Designing a minibinder against the immunity protein Imm1

The starting design is a 74-residue helical minibinder that lays its first helix across Imm1, an immunity protein from Pseudonocardiaceae. All structures and outcomes here are computed rather than measured, so real binding may differ.

Target sequence: MTFTLELYLQSEVEDVLPMTARTAEEVDTAIDRIIAAAATFNHNPTAYVVEGPKWNDMPGHGLKFDINPDAKVAALAYFGPDFDGPSVTLSEPAPEGAPTLYRDIDSATPFPTNSAITLDQLRAAVHEFHQRGGARPECVNWQPADSW

Starting design: MSEEERAQERVIRYVEEKVMDLKIDLRFPNVNYEKDIEILEKLKKELGELDEELRKEVEDLIKEYKEGLKEEQQ

Co-folded model of the target and the binder:
Amino acid sequence: MTFTLELYLQSEVEDVLPMTARTAEEVDTAIDRIIAAAATFNHNPTAYVVEGPKWNDMPGHGLKFDINPDAKVAALAYFGPDFDGPSVTLSEPAPEGAPTLYRDIDSATPFPTNSAITLDQLRAAVHEFHQRGGARPECVNWQPADSW
Amino acid sequence: MSEEERAQERVIRYVEEKVMDLKIDLRFPNVNYEKDIEILEKLKKELGELDEELRKEVEDLIKEYKEGLKEEQQ
């Protein structure tokens, strides 16, 4: 079964339209576009699998993330039906001097300082999220979050 | 499409994304009702009259949050 990944990018320089991706190549293209826009995010990029779990008429799972393109790091938040609450990435060890990444950019709500992961890890996590129909990626480590 | 129309569409899309986030956040037991209500009131102000249906969604969500806050305080 081929899943459909829906990604949302909100930036100052591009119109806000959902991107859809069905193949691994299309997923890579969408990630490249999001990384290229990272300096201008207005709101966190989000991702959902169209065929994934639902709650009412809303996705019952999802990823939300932030990227610092100069430092080449990211952090992710996840929610989904297999877990009681949201989670965020856990780096091991936490990079010293890593820039603040925001779980909610527009309110300046930070990720924990130990959430920063590499851009390669971000890419792998999004591919796994897609391939597994919206399940939480296992290729990175996670810790509980207080809120979404 | 004009630049003004593009700017209006960006506001509508931004509010739509924030409404989705806040609907998700409300499902979790550790939600910060007061913070999220403040965000919603700001969204209502920013949206203005650009989209009547979305404005109603924001207002309905504010009501849901306020009901949740009241129950938490009991």

Along that helix, the binder's Tyr14 and Lys18 meet the target's His43 and Asp106. Binder Asp21 hydrogen-bonds to target His43 and Trp148 and forms a salt bridge with target Lys64. Farther on, the binder's Met20, Ile24 and loop residue Phe28 cover a hydrophobic patch that includes the target's Met58, Pro59, Phe79 and Trp148.

Each candidate mutates the binder and is compared with the baseline, the best design so far.

Could you check whether R6E/Y14D/R27N gives the target a stronger predicted partner than the starting design?

Result: No, a far weaker one is predicted. Binder Asp14 keeps touching target His43 but loses the tyrosine's hydrogen bond to target Asp106, whose negative charge may repel it. Binder Glu6 makes no steady contact, while Asn27 still rests on target Trp55.

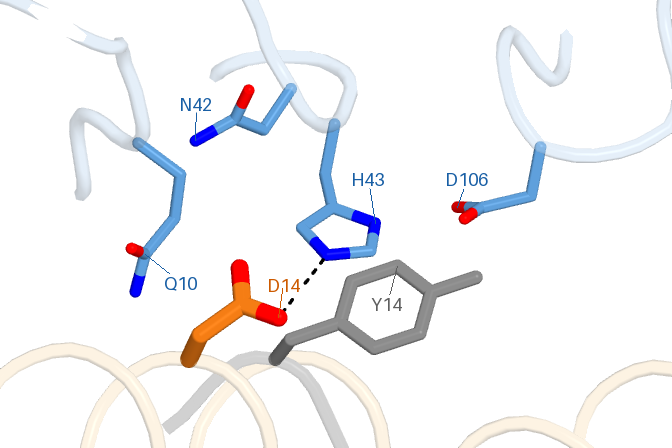
Y14D near target His43 and Asp106, with the old side chain gray, the new one orange and target residues blue. These views use one predicted model apiece and draw its polar contacts as dashes; only those that persist from model to model count as bonds in the text.

What is R6H/Y14L/I24Y likely to do to binding?

Result: Likely diminish it. Binder Tyr24 extends to target Trp55, Met58 and Pro59, and binder His6 hydrogen-bonds to target Asp15. Binder Leu14, however, has no hydroxyl and loses target Asp106. The added contacts apparently do not offset the costs of this combination.

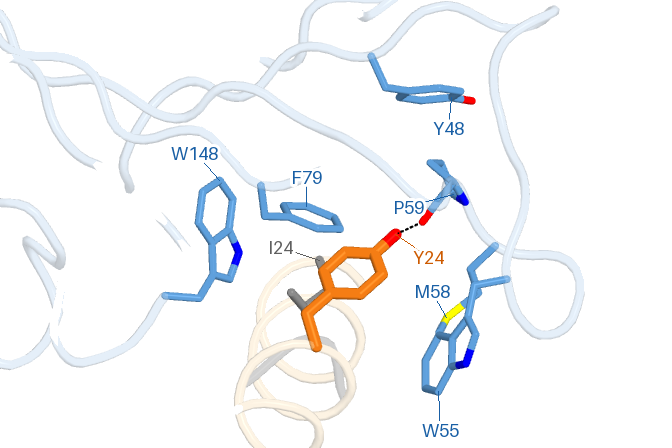
I24Y among target Trp55, Met58, Pro59, Phe79 and Trp148.

Is R6H/Y14G/D21Y tolerated without loss of predicted affinity?

Result: No, predicted affinity falls. Binder Gly14 has no side chain to reach target Asp106, and binder Tyr21 gives up the aspartate's hydrogen bonds and salt bridge, only grazing target Trp148. Either loss could outweigh the packing of binder His6 against target Asp15.

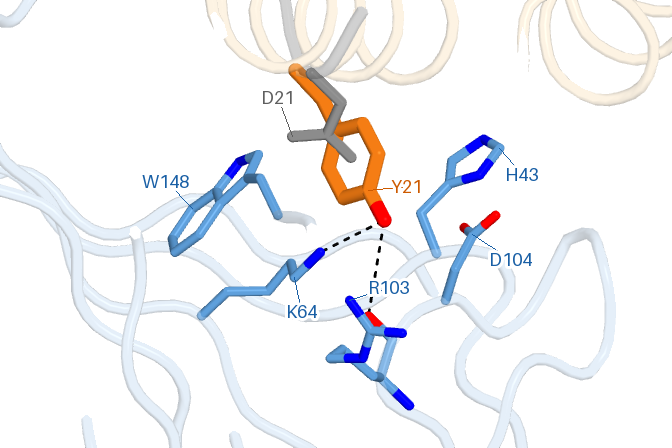
D21Y near target His43, Lys64, Asp104 and Trp148.

Would you expect Y14L/M20G/I24V to give the target a stronger partner?

Result: No, a much weaker one in the model. All three side chains shrink: binder Leu14 loses target Asp106, and binder Gly20 leaves target Met58 and Pro59 almost untouched, although Val24 retains its partners. Less buried surface is a plausible cause.

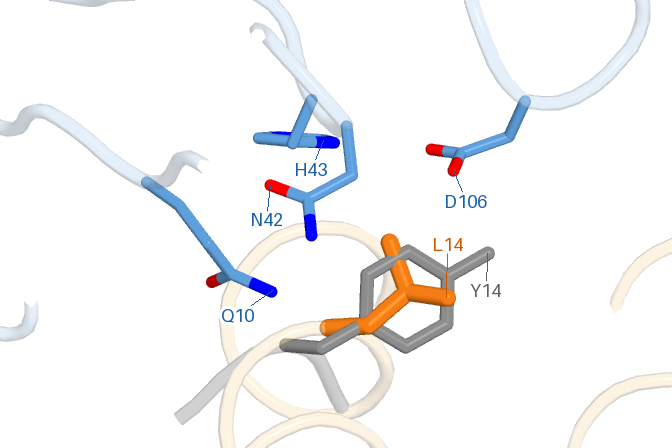
Y14L beside target Gln10, Asn42, His43 and Asp106.

How is K18M/D21Y/N30L likely to affect binding?

Result: Likely diminish it greatly. The binder no longer takes a reliable position, so its new contacts cannot be read. Removing the charges of binder Lys18 and Asp21, which pair with target Asp104, Asp106 and Lys64 in the baseline, may unseat the helix.

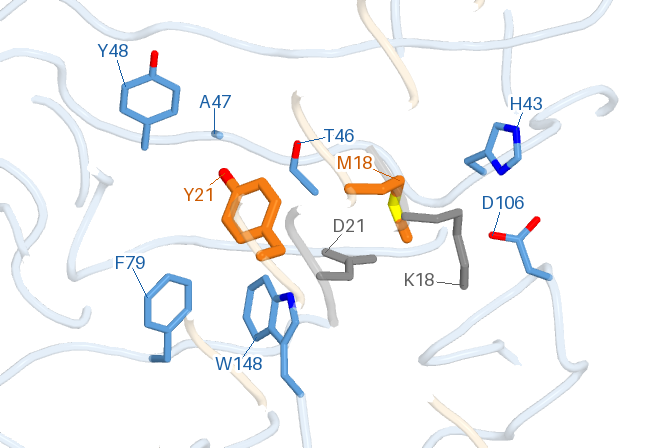
D21Y/K18M with target His43, Phe79, Asp106 and Trp148.

Can the binder take E17R/F28K without losing modelled affinity?

Result: No, modelled affinity drops sharply. Binder Arg17 lies against target Tyr8, as the glutamate does. Binder Lys28 abandons the phenylalanine's place on target Phe79, Gly85, Pro86 and Trp148 and turns to target Asp146. Uncovering that largely nonpolar surface seems the likelier cause.

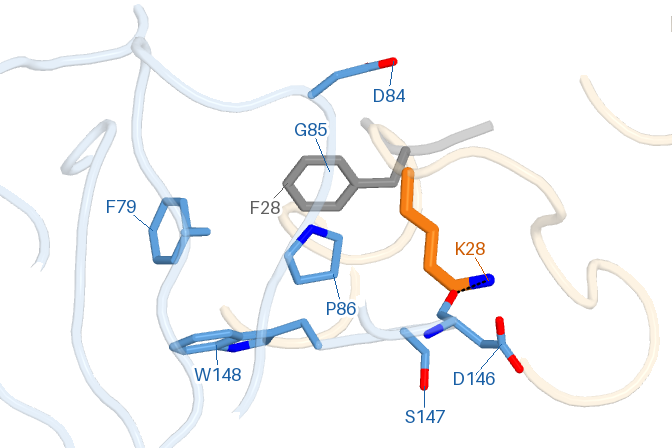
F28K near target Phe79, Pro86, Asp146 and Trp148.

Does D25M/F28R/N30T make a stronger predicted partner than the baseline?

Result: No, the prediction is far weaker, and the placement is too uncertain to assign contacts. Methionine cannot reproduce the hydrogen bond from binder Asp25 to the backbone of target Trp148, and a charge again replaces the binder's Phe28 ring. Both may contribute.

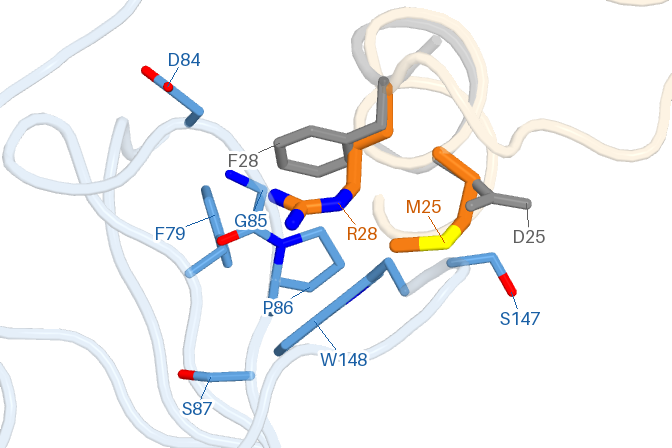
F28R/D25M laid onto the earlier design's pose, near target Phe79, Pro86 and Trp148.

What is Y14R/D25Y likely to do to binding?

Result: Likely nothing much, so the baseline stays. Binder Arg14 shifts from target His43 and Asp106 to Asn42, and binder Tyr25 touches target Trp148 without the old hydrogen bond. New contacts from binder Pro29 to target Asp84 and Gly85 may help compensate.

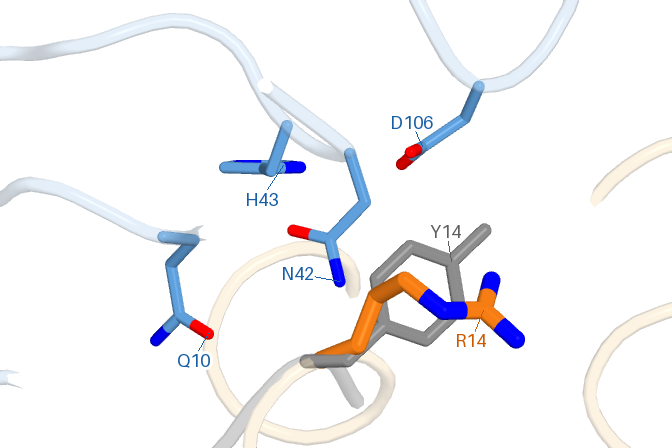
Y14R with target Gln10, Asn42, His43 and Asp106.

Is Y14R/N30K tolerated without loss of computed affinity?

Result: Yes, and computed affinity even improves, making this the new baseline. Here binder Arg14 lies against target Asn42 and His43 and forms a salt bridge with Asp106, which binder Lys18 ceases to do. Binder Lys30 adds a salt bridge to target Asp146. Both positive charges suit their acidic neighbours, but neither mutation can take sole credit.

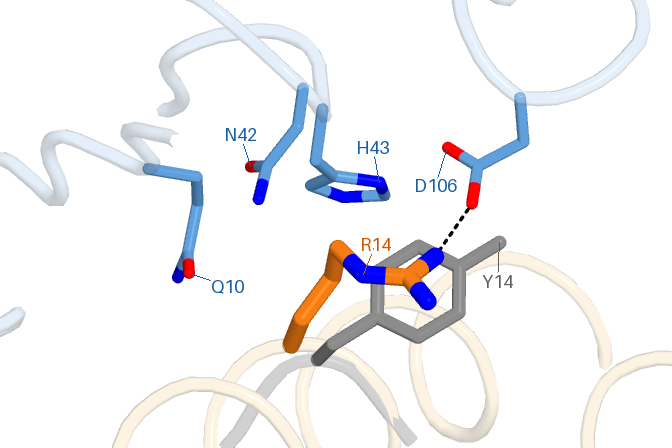
Y14R beside target Gln10, Asn42, His43 and Asp106.

Could you check whether E17R/K18V/K30N gives the target a stronger predicted partner than this baseline?

Result: Yes, a stronger one is predicted. Binder Val18 keeps the packing against target His43 and Asp106, while binder Lys35 takes over the salt bridge to target Asp104. Binder Arg17 touches target Tyr8 and Gln10 but no longer His43, and the restored Asn30 gives up the bridge to target Asp146. These trades do not clearly explain the gain. The baseline now carries Y14R/E17R/K18V.

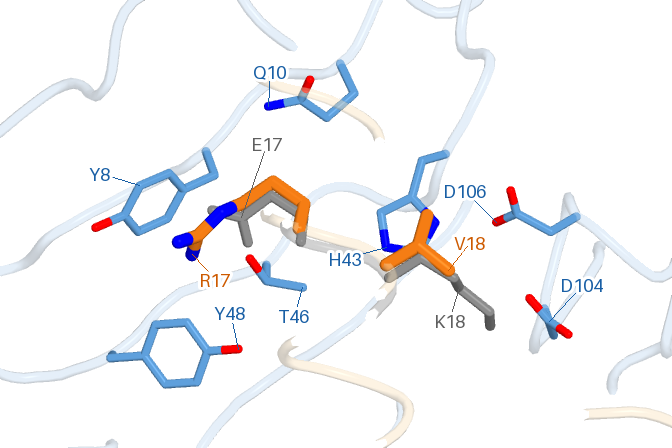
E17R/K18V among target Tyr8, Gln10, His43, Asp104 and Asp106.

What effect is M20W/I24L likely to have on binding?

Result: Likely a weakening. Binder Trp20 keeps target Met58 and Pro59 and adds Phe79, while binder Leu24 touches the same residues as the isoleucine. The contacts do not account for the decline, though the new shapes may fit less well.

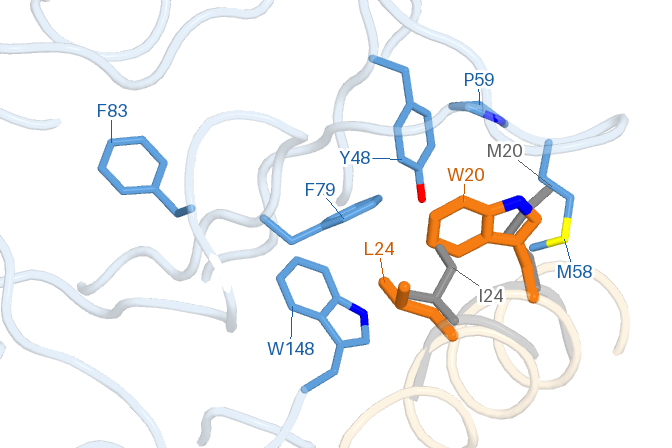
M20W/I24L near target Met58, Pro59, Phe79 and Trp148.

Does predicted affinity hold up under E4K/R17L/V18A?

Result: No, predicted affinity is lost. Binder Leu17 keeps target Tyr8 but exchanges Gln10 for His43, and the small Ala18 only brushes target His43 and Asp106. Binder Arg10 also lets go of target Glu12, Val13 and Val16. Binder Lys4 has no steady contact, so the other mutations are the likelier causes.

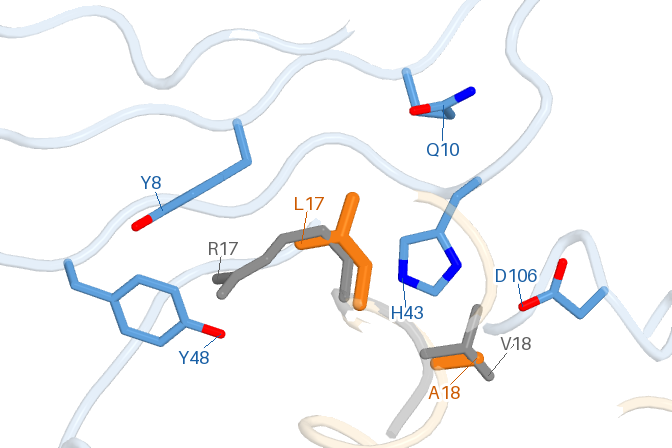
R17L/V18A with target Tyr8, Gln10, His43 and Asp106.

Is R17M/D36N/E52P expected to give the target a stronger partner?

Result: No, a weaker one is expected. Binder Met17 retains target Tyr8 but loses Gln10, and binder Val18 slips off target Asp106. Binder positions 36 and 52 make no lasting target contact before or after, although proline could disturb the third helix.

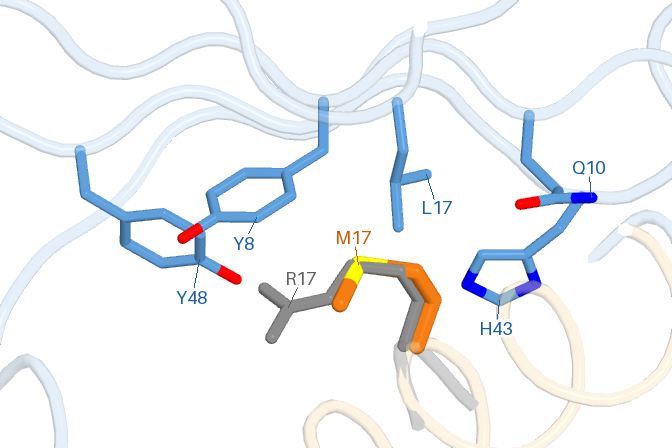
R17M near target Tyr8, Gln10, His43 and Tyr48.

What is M20F/D21Y/I24F likely to do to binding?

Result: Likely diminish it severely. No dependable bound arrangement emerges. Three aromatic rings may crowd the middle of the interface, and the binder also gives up Asp21, its hydrogen-bond partner for target His43 and Trp148.

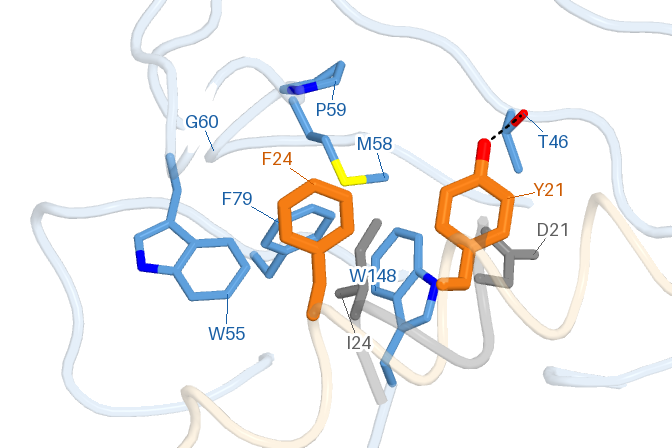
I24F/D21Y among target Trp55, Met58, Pro59, Phe79 and Trp148.

Is D21I/I24F tolerated without loss of modelled affinity?

Result: No, modelled affinity falls steeply, and the binder's position is again unresolved even with its Met20 intact. Isoleucine's side chain cannot replace the hydrogen bonds of binder Asp21, and phenylalanine may be too bulky against target Phe79 and Trp148. The two effects cannot be separated.

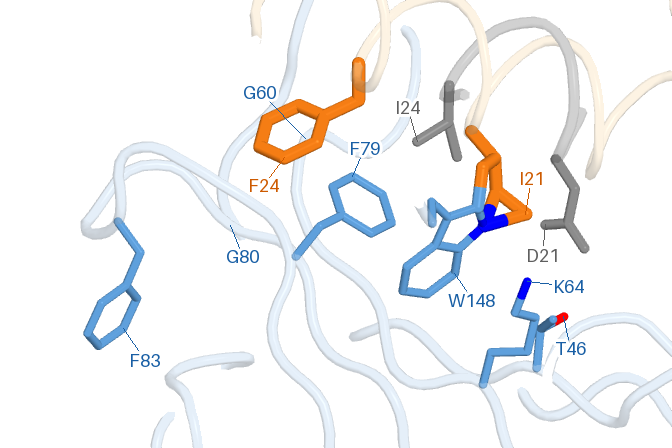
I24F/D21I near target Thr46, Lys64, Phe79 and Trp148.

Would R14E/R17K/V18T give the target a stronger predicted partner?

Result: No, a far weaker one is predicted. Binder Glu14 loses the salt bridge to target Asp106, and binder Thr18 has no stable contact. Binder Lys17 gains a hydrogen bond to target Thr46, apparently too little to compensate. As with Y14D, negative charge at position 14 seems ill suited.

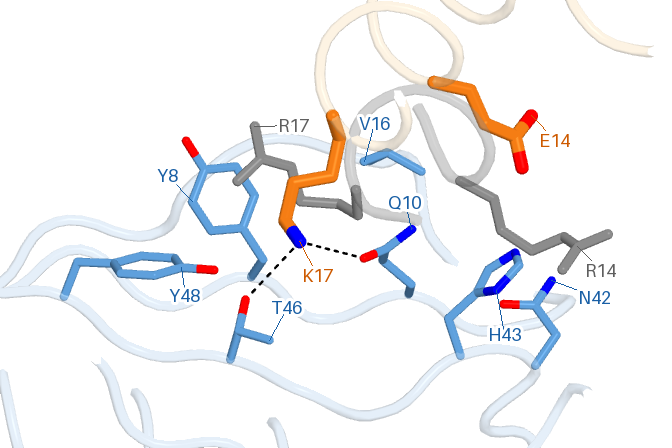
R17K/R14E with target Tyr8, Gln10, Val16, His43 and Thr46.

How is R10W/M20S likely to change binding?

Result: Likely diminish it. Binder Trp10 trades the arginine's contacts with target Glu12, Val13 and Val16 for Asn42 and a hydrogen bond to the Ser11 backbone. Short, polar binder Ser20 scarcely reaches target Met58 and loses Pro59. Lost packing at either site could be responsible.

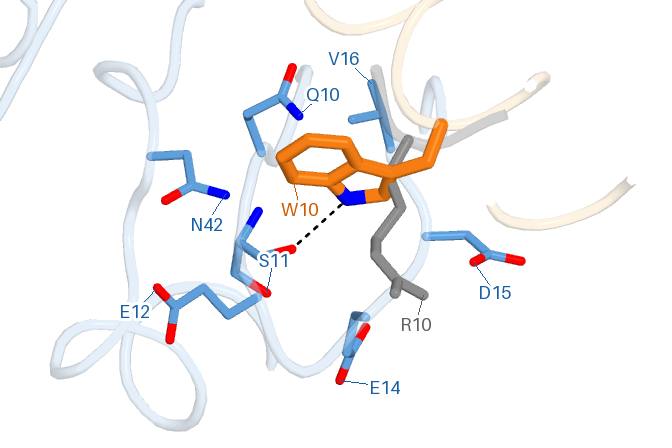
R10W beside target Ser11, Glu12, Val16 and Asn42.

Can R10L/R14Q/I24L be introduced without loss of predicted affinity?

Result: No, the predicted loss is large, and the complex is too uncertain to interpret. In the baseline, binder Arg10 hydrogen-bonds to the backbone of target Glu12 and binder Arg14 pairs with target Asp106. Removing both positive charges probably reduces attraction to this acidic surface.

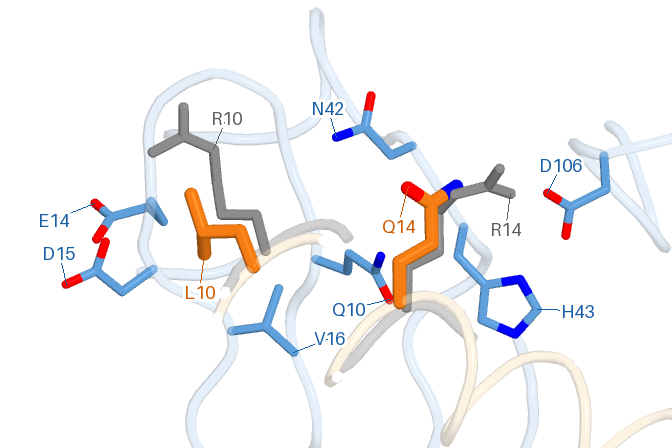
R10L/R14Q near target Gln10, Asp15, Val16, His43 and Asp106.

The best design overall carries Y14R/E17R/K18V. Its interface is modelled with confidence, and it is predicted to bind far better than the starting design.

Final design: MSEEERAQERVIRRVERVVMDLKIDLRFPNVNYEKDIEILEKLKKELGELDEELRKEVEDLIKEYKEGLKEEQQ

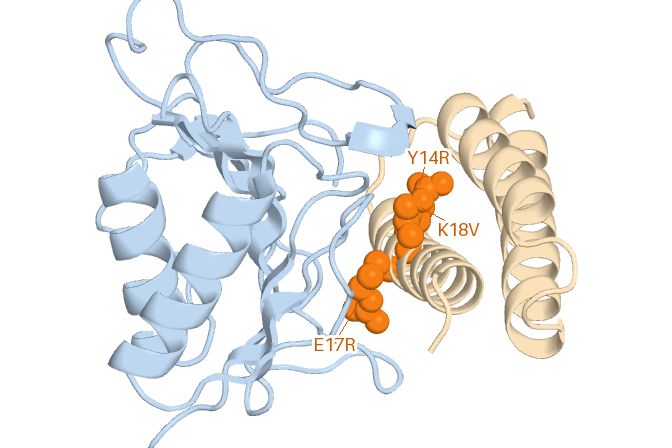
The final complex, with the target pale blue, the binder pale orange and side chains that differ from the start as orange spheres.

The predictions favor a binder helix that offers this target positive charge toward one end and hydrophobic side chains toward the other. Since mutations come in groups, each preference is an inference. On the binder, arginine suits position 10 by the target's Glu12 loop, position 14 by target Asp106 and position 17 on target Tyr8 and Gln10. Valine suffices at 18, with binder Lys35 pairing with target Asp104. Binder Asp21 supplies hydrogen bonds to target His43 and Trp148, while the binder's Met20, Ile24 and Phe28 cover the target's Met58, Pro59, Phe79 and Trp148. Binder positions 25 and 30 appear more forgiving.

The predictions disfavor designs with an acid at binder position 14, a replacement for Asp21 or a positive charge in place of Phe28. Candidates that shrink, enlarge or reshape the side chains at 20 and 24 all fare worse, even when they touch more of the target, so methionine and isoleucine remain the favored choices there.